Interviewer: The target is the epoxide hydrolase EphG from Actinomycetes: MADQISAAVQSPTGTVESFLGALQDQDFQIAENSLAQSLVYQNVGLPTIYGRNRAMKLFRSMEGRMGFEVKIHRIAADGASVLTERTDALTVGPLRLQFWVCGVFEVHDGRITLWRDYFDFFDMFKATVRGLVGVVVPSVRAKL

The starting design is a 63-residue minibinder: GEENVFYLFENATVEEFEEVLERKLDEFVEKAPKADMKTFMILFLDYLRYAYAYQLKKRLSSQ

In silico complex, binder last:
Amino acid sequence: MADQISAAVQSPTGTVESFLGALQDQDFQIAENSLAQSLVYQNVGLPTIYGRNRAMKLFRSMEGRMGFEVKIHRIAADGASVLTERTDALTVGPLRLQFWVCGVFEVHDGRITLWRDYFDFFDMFKATVRGLVGVVVPSVRAKL
Amino acid sequence: GEENVFYLFENATVEEFEEVLERKLDEFVEKAPKADMKTFMILFLDYLRYAYAYQLKKRLSSQ
């Protein structure tokens, strides 16, 4: 019987999906529990955020103000490394910024030690413009 | 001011601009929980404005 470990094992992809879902649901206790204390959080092109505590301060600062929505198009693991192709959206009142992102996670002992997101600078700028136009013209707002 | 985004773009090194962007992120984290929605949106868009200028400066400074 080779399945005796199935109940105790959470896959790296499962950990990432649970974490992103927790952020979307604003379940910050679950989100924090998914992160290693040594977390490195990178949005490529912007300054790196070091440490779970600083990252969680950022995420909690958005509670009740900014929504985070995620659609995972593809997810795959190679050992501890998890690759995702996603569409994410940030919402602040009528403002909606929606963009493509590819992210790399490292998962060790059921906790995320690296979250690095890659997004195109020009696509982010266009998403910001679309979001601002969408405040005045709701029909142009992006949907997941 | 000296941290005005136009001044930074024209006069700061990439590293100096990055330090300002770090401070802007810290400011956001401190102020955002206390802000009403209008103020939060202003803080968020202000950060994005600096982030975009920083990214552009990095691209123009690369070989």
């Amino acid at each position: 019987m080779a399945d005796q470990i199935s109940a105790a094992v959470q896959s790296p992809t499962g950990t990432v999906e649970s974490f992103l879902g927790a952020l979307q649901d604003q379940d910050f206790q679950i989100a924090e529990n998914s992160l290693a204390q040594s977390l490195v959080y990178q949005n490529v092109g912007l300054p790196t955020i070091y440490g779970r505590n600083r990252a969680m301060k950022l995420f909690r600062s958005m509670e009740g103000r900014m929504g985070f929505e995620v659609k995972i198009h593809r997810i795959a693991a190679d050992g501890a490394s998890v690759l995702t192709e996603r569409t994410d959206a940030l919402t602040v009142g009528p403002l909606r910024l929606q963009f493509w992102v590819c992210g790399v996670f490292e998962v060790h002992d059921g906790r995320i030690t690296l979250w690095r997101d890659y997004f195109d600078f020009f696509d982010m700028f266009k998403a910001t413009v679309r979001g601002l136009v969408g405040v005045v013209v709701p029909s142009v707002r992006a949907k997941l | 001011g000296e941290e005005n985004v136009f001044y930074l773009f024209e006069n700061a090194t990439v590293e100096e601009f990055e330090e300002v962007l770090e401070r802007k992120l810290d400011e956001f984290v401190e102020k955002a929980p206390k802000a009403d929605m209008k103020t939060f949106m202003i803080l968020f868009l202000d950060y994005l404005r600096y982030a975009y200028a920083y990214q552009l400066k990095k691209r123009l400074s690369s070989q």

How does it sit?

Designer: All the structures and changes in binding here are predictions, not measurements. The binder's second helix runs past the target's P47, I49 and L58, with binder D26 forming a salt bridge to target R54. Around the following turn, the binder's backbone hydrogen-bonds to target R65. The third helix lays F40, M41, F44 and L45 against a greasy patch that includes target M66, V92 and L95, and Y52 against the target helix bearing F121. Each candidate is compared with the parent, the best design so far.

Interviewer: In the binder, does L to V at position 21, with F to L at 28 and L to E at 48, weaken the interaction?

Designer: Yes, the prediction is much weaker. In the parent, L21 rests on target P47, F28 on target L58, and L48 grazes target L97 and T128. The candidate has no reliable placement. Shrinking hydrophobic side chains and adding a charge near a greasy surface could both hurt.

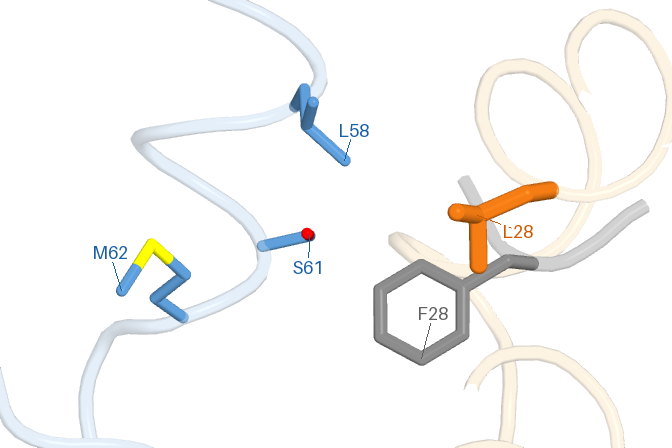
F to L at position 28 beside target L58, S61 and M62, with the old side chain gray, the new one orange and target residues blue. Dashes in these pictures mark polar contacts in a single prediction; the text follows the consensus of the predictions, so the two can differ.

Interviewer: Any binding penalty from A to L at position 32, P to M at 33 and D to N at 36?

Designer: Yes, a large predicted penalty. L32 trades contact with target S61 for a backbone hydrogen bond to target R65, M33 keeps proline's contacts, and N36 has no stable partner. Binder F28, F40 and F44 all lose some packing, so the altered turn may seat the helices less well.

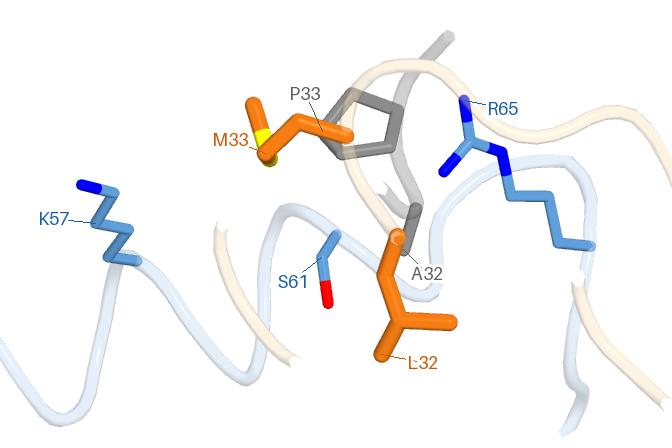
P to M at position 33 and A to L at 32, with target K57, S61 and R65.

Interviewer: Is P to F at position 33, alone, a gain, a loss or neutral?

Designer: A predicted loss. Like proline, F33 touches target S61 and bonds through its backbone to target R65. The ring finds no new partner, while binder F40 loses target M62.

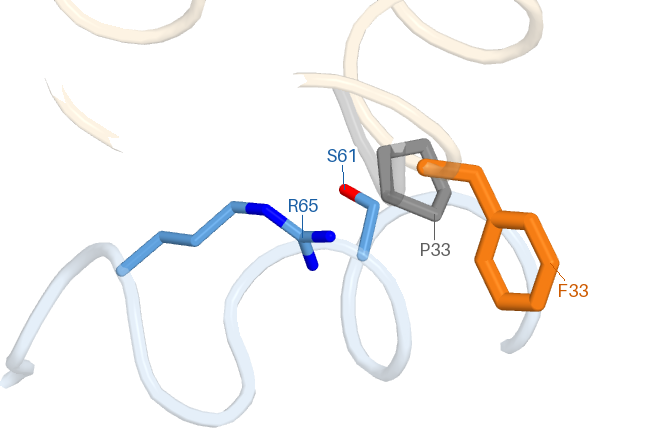
P to F at position 33, with target S61 and R65.

Interviewer: Does M to L at position 41 weaken the interaction?

Designer: No, predicted binding is essentially unaffected. Leucine keeps target V92 and L95 but misses P94, and binder L45 loses target L95. Either hydrophobic side chain seems adequate. The parent stays.

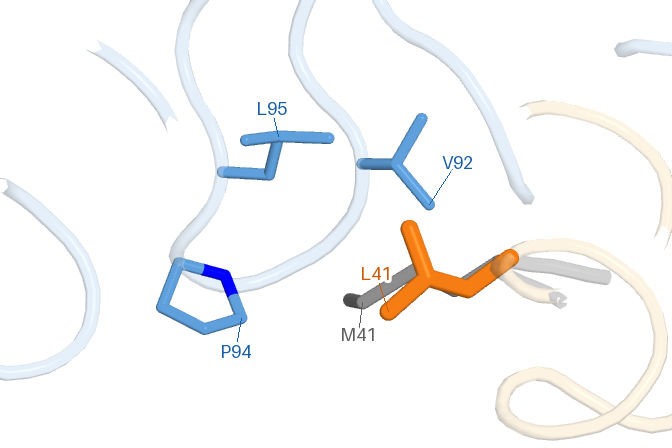
M to L at position 41, with target V92, P94 and L95.

Interviewer: Any penalty from Y to F at position 54?

Designer: None predicted, and no bonus either. Tyrosine lies against target L46, whereas phenylalanine only brushes target G45. With small gains and losses elsewhere, neither that packing nor the hydroxyl looks essential.

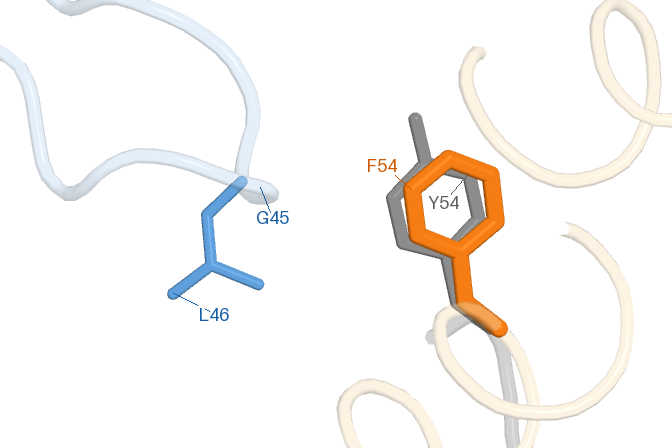
Y to F at position 54, with target G45 and L46.

Interviewer: How would you label V to E at position 29, A to L at 32 and L to Y at 45?

Designer: A large predicted loss, with no dependable binding arrangement. In the parent, V29 meets target K57 and L58, A32 meets target S61, and L45 meets target L95 and L132. Added charge or bulk may not fit these spots, but their effects can't be separated.

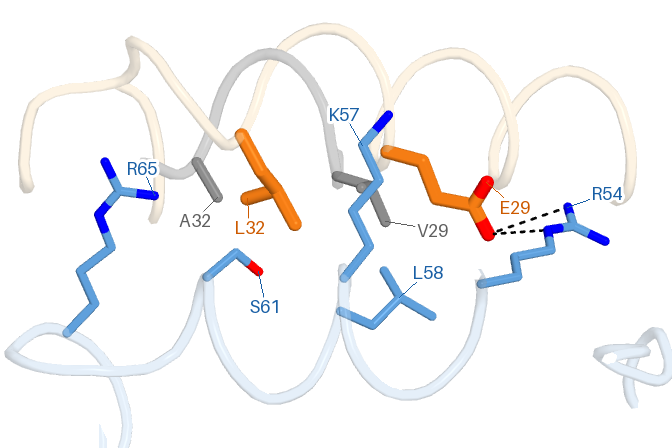
V to E at position 29 and A to L at 32, with target R54, K57, L58, S61 and R65.

Interviewer: Does M to I at position 37, with Y to F at 47 and Y to E at 52, weaken the interaction?

Designer: Yes, it is predicted to. I37 keeps methionine's partners, and F47 loses a marginal touch on target P47. E52 still hydrogen-bonds to target T128 but gives up tyrosine's packing across target F121, M124, F125 and T128, and its bond to the M124 backbone. Losing that ring is the likeliest cause, though it isn't isolated.

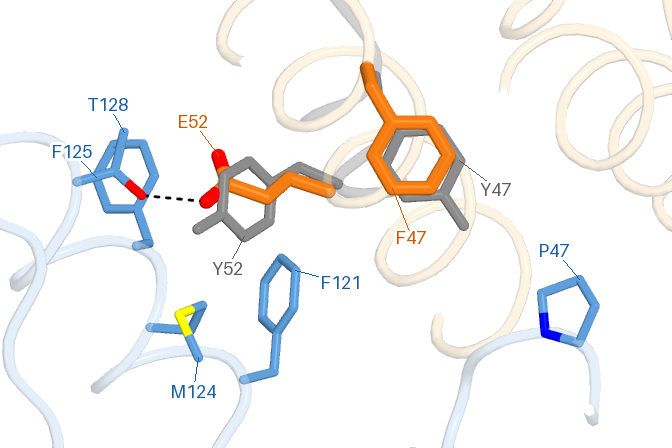
Y to E at position 52 and Y to F at 47, with target P47, F121, M124, F125 and T128.

Interviewer: Any penalty from M to R at position 37?

Designer: Neither penalty nor bonus is expected. Arginine keeps target V92 and loses target R65, which picks up a hydrogen bond from the backbone of binder A32. This position at the start of the third helix seems to tolerate charge.

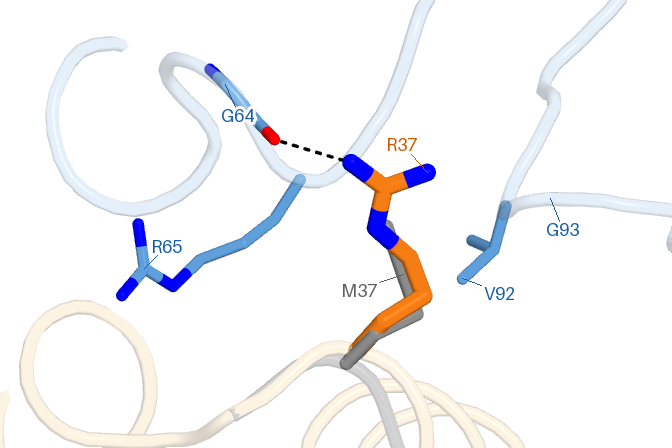
M to R at position 37, with target G64, R65, V92 and G93.

Interviewer: Gain, loss or neutral for E to D at position 22?

Designer: A predicted gain. Glutamate simply lies against target P47. Aspartate forms a salt bridge with target R54 and adds a backbone hydrogen bond to it, while binder L25 reaches target L58. The shorter side chain probably positions the same charge better. This becomes the parent.

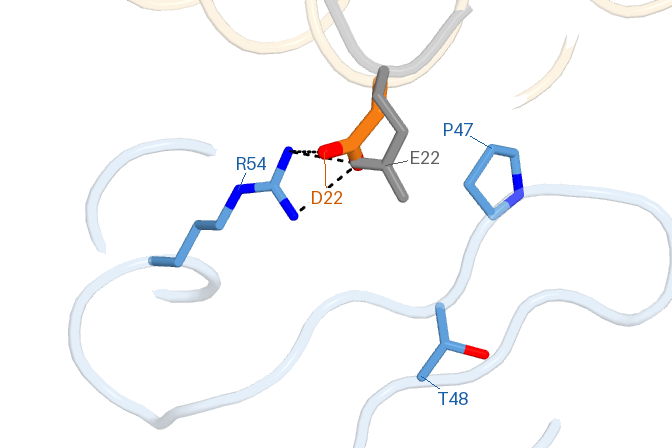
E to D at position 22, with target P47, T48 and R54.

Interviewer: On this parent, does M to L at position 41 weaken the interaction?

Designer: No, the prediction is again about level. Leucine holds target V92 and L95 without P94, and binder L25 and L45 shed some packing, apparently at little cost. M41 stays.

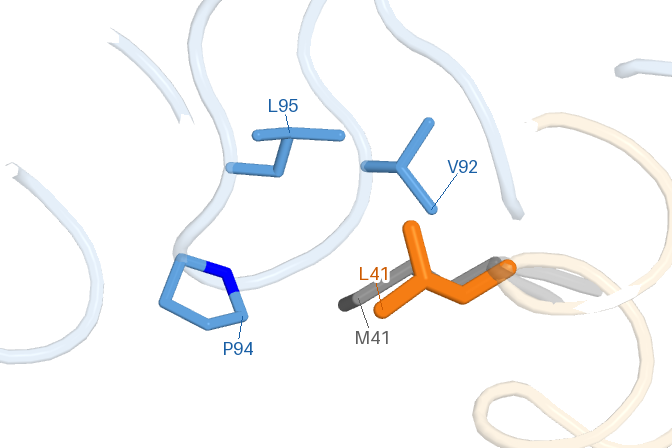
M to L at position 41, with target V92, P94 and L95.

Interviewer: Any penalty from M to Q at position 37?

Designer: None, and no predicted bonus. Glutamine keeps methionine's contacts with target R65, V92 and G93 and adds a hydrogen bond to the R65 backbone. That bond may merely replace one to water. The parent is unchanged.

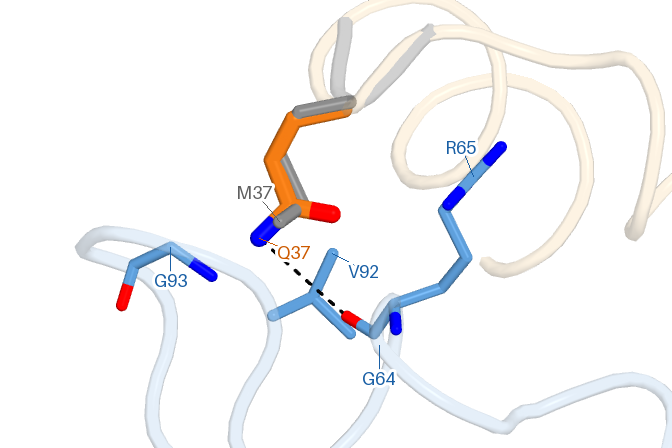
M to Q at position 37, with target G64, R65, V92 and G93.

Interviewer: What label goes on P to F at position 33, Y to F at 52 and Q to L at 55?

Designer: Gain, by prediction, and all are carried forward. F33 now spreads over target K57, R60 and S61, with a backbone bond to R65. F52 keeps tyrosine's packing without its hydrogen bonds. L55 covers target G45 and L46 as well as F121, where glutamine touches only F121. Binder K58 also bonds to the backbone of target G45, and binder R59 meets target F121. Better hydrophobic coverage is a plausible reason, but no single change can take the credit.

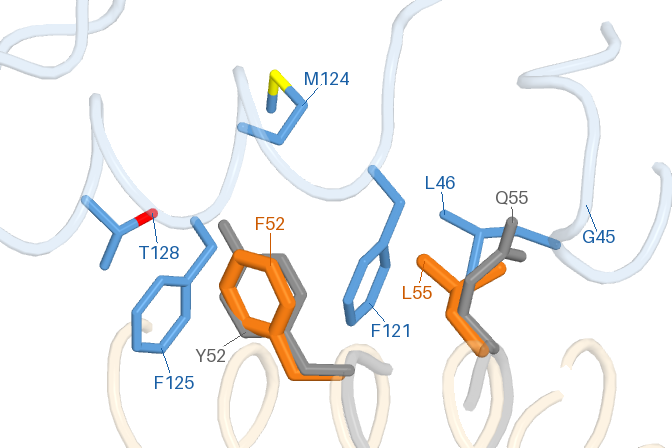
Y to F at position 52 and Q to L at 55, with target G45, L46, F121, M124, F125 and T128.

Interviewer: Does K to E at position 58 weaken the interaction?

Designer: Yes, severely in the prediction, leaving no trustworthy pose. Lysine can donate a hydrogen bond to the backbone of target G45. Glutamate cannot, and its negative charge may be unwelcome beside a carbonyl oxygen.

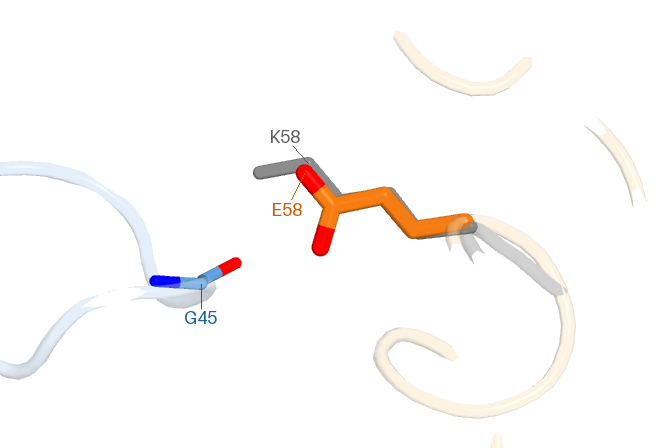
K to E at position 58, overlaid on the parent's pose, with target G45.

Interviewer: Any penalty from M to K at position 37, L to D at 45 and R to T at 59?

Designer: Yes, a heavy predicted one, and the candidate's placement is uncertain. The parent's M37 touches target R65 and V92, and its R59 touches target F121. Since position 37 tolerates arginine, I suspect D45 more: it puts a charge where leucine meets target L95 and L132.

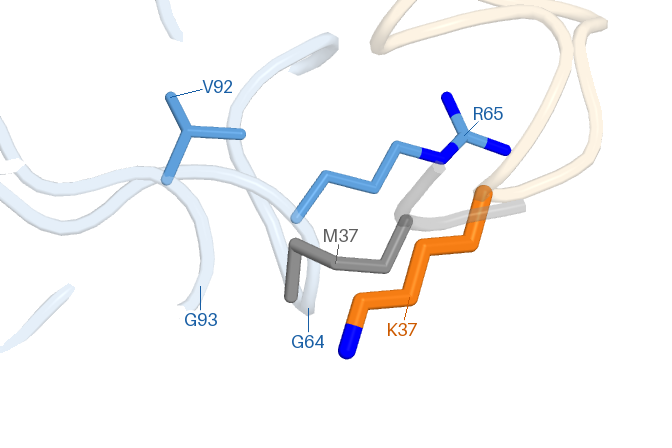
M to K at position 37, with target G64, R65, V92 and G93.

Interviewer: And the label for M to P at position 37, L to E at 48 and R to G at 59?

Designer: A large predicted loss, without a convincing pose. Proline and glycine may disturb the third helix, and glycine has no side chain to offer target F121. E48 again brings charge near target L97, though never as the only change.

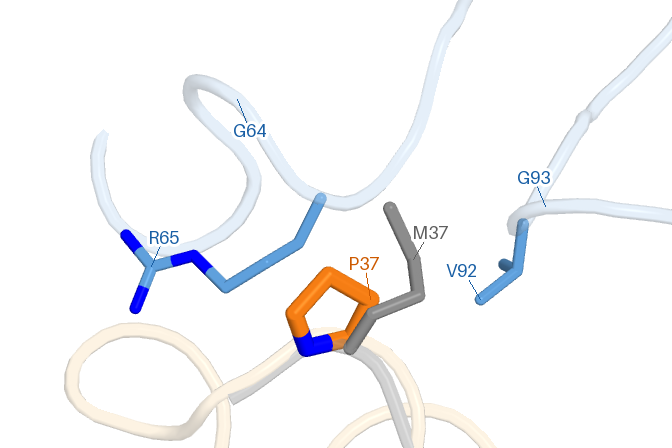
M to P at position 37, overlaid on the parent's pose, with target G64, R65, V92 and G93.

Interviewer: Does F to K at position 33 weaken the interaction?

Designer: No, computed binding is about the same. Lysine only skims target R65, giving up the ring's contacts with target K57, R60 and S61. Those contacts therefore look dispensable, although F33 remains in the parent.

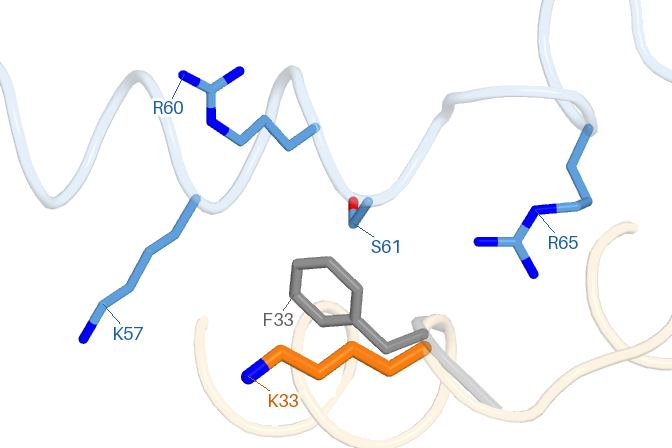
F to K at position 33, with target K57, R60, S61 and R65.

Interviewer: Any penalty from E to R at position 18, F to H at 44 and A to L at 51?

Designer: Yes, a large one is predicted, and no pose is credible. In the parent, E18 rests on target P47, A51 hardly reaches target L46, and F44 sits against target M66, L95 and L97. Polar histidine may suit that patch poorly, but the charge reversal or added bulk could contribute.

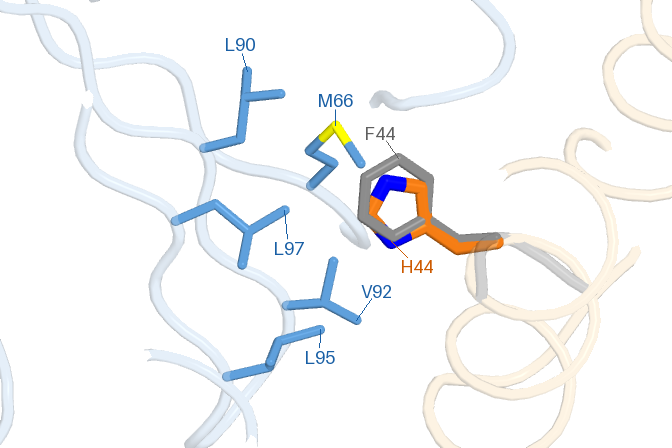
F to H at position 44, overlaid on the parent's pose, with target M66, L90, V92, L95 and L97.

Interviewer: Gain, loss or neutral for M to L at position 37, F to V at 52 and L to F at 55?

Designer: A large predicted loss. L37 keeps methionine's contacts, but V52 reaches only target F121, leaving M124, F125 and T128, and F55 loses target L46. Binder M41 and F44 also lose some packing. Valine is probably too small to replace the ring, though F55 may share the blame.

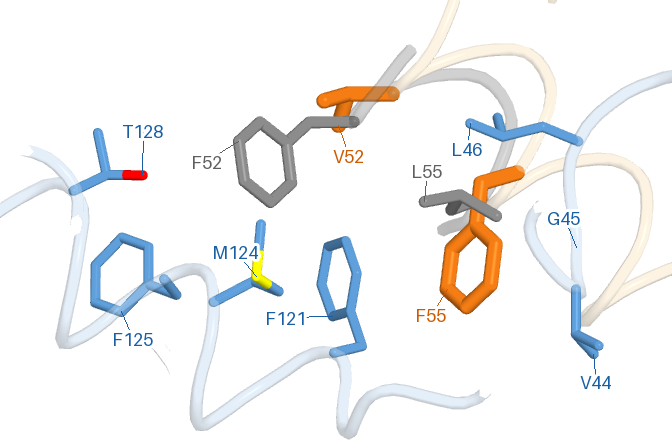
L to F at position 55 and F to V at 52, with target V44, G45, L46, F121, M124, F125 and T128.

Interviewer: Which design comes out best?

Designer: The one with E to D at position 22, P to F at 33, Y to F at 52 and Q to L at 55. Its modelled interface is confident, and it is predicted to bind far better than the start: GEENVFYLFENATVEEFEEVLDRKLDEFVEKAFKADMKTFMILFLDYLRYAFAYLLKKRLSSQ

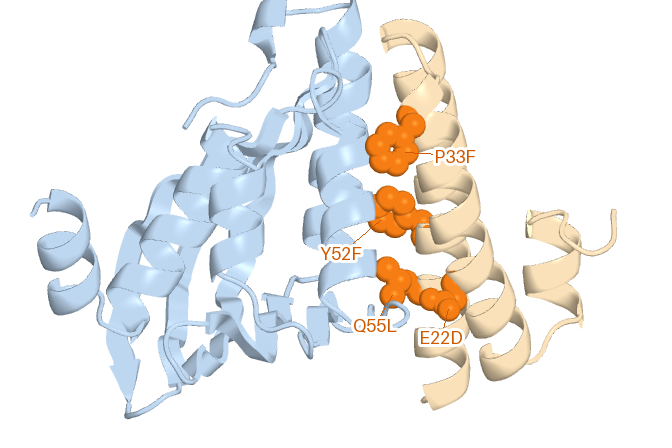
The final complex, with the target pale blue, the binder pale orange and side chains that differ from the start as orange spheres.

Interviewer: So what does this target want from a binder?

Designer: The predictions favor a hydrophobic third helix with polar anchors around it. Binder F40, M41, F44 and L45 cover the patch around target M66, V92 and L95, with leucine also acceptable at 41. An aromatic ring at 52 spans target F121, M124, F125 and T128, with L55 alongside. Aspartate at 22 joins D26 in pairing with target R54, and K58 bonds to the backbone of target G45. Positions 37 and 54 allow some variety, as does 33, depending on the parent.

The clearest thing to avoid is glutamate at 58. Evidence from combined changes also argues against polar or charged side chains at 44, 45 and 48, a small or acidic one at 52, and leucine at 32.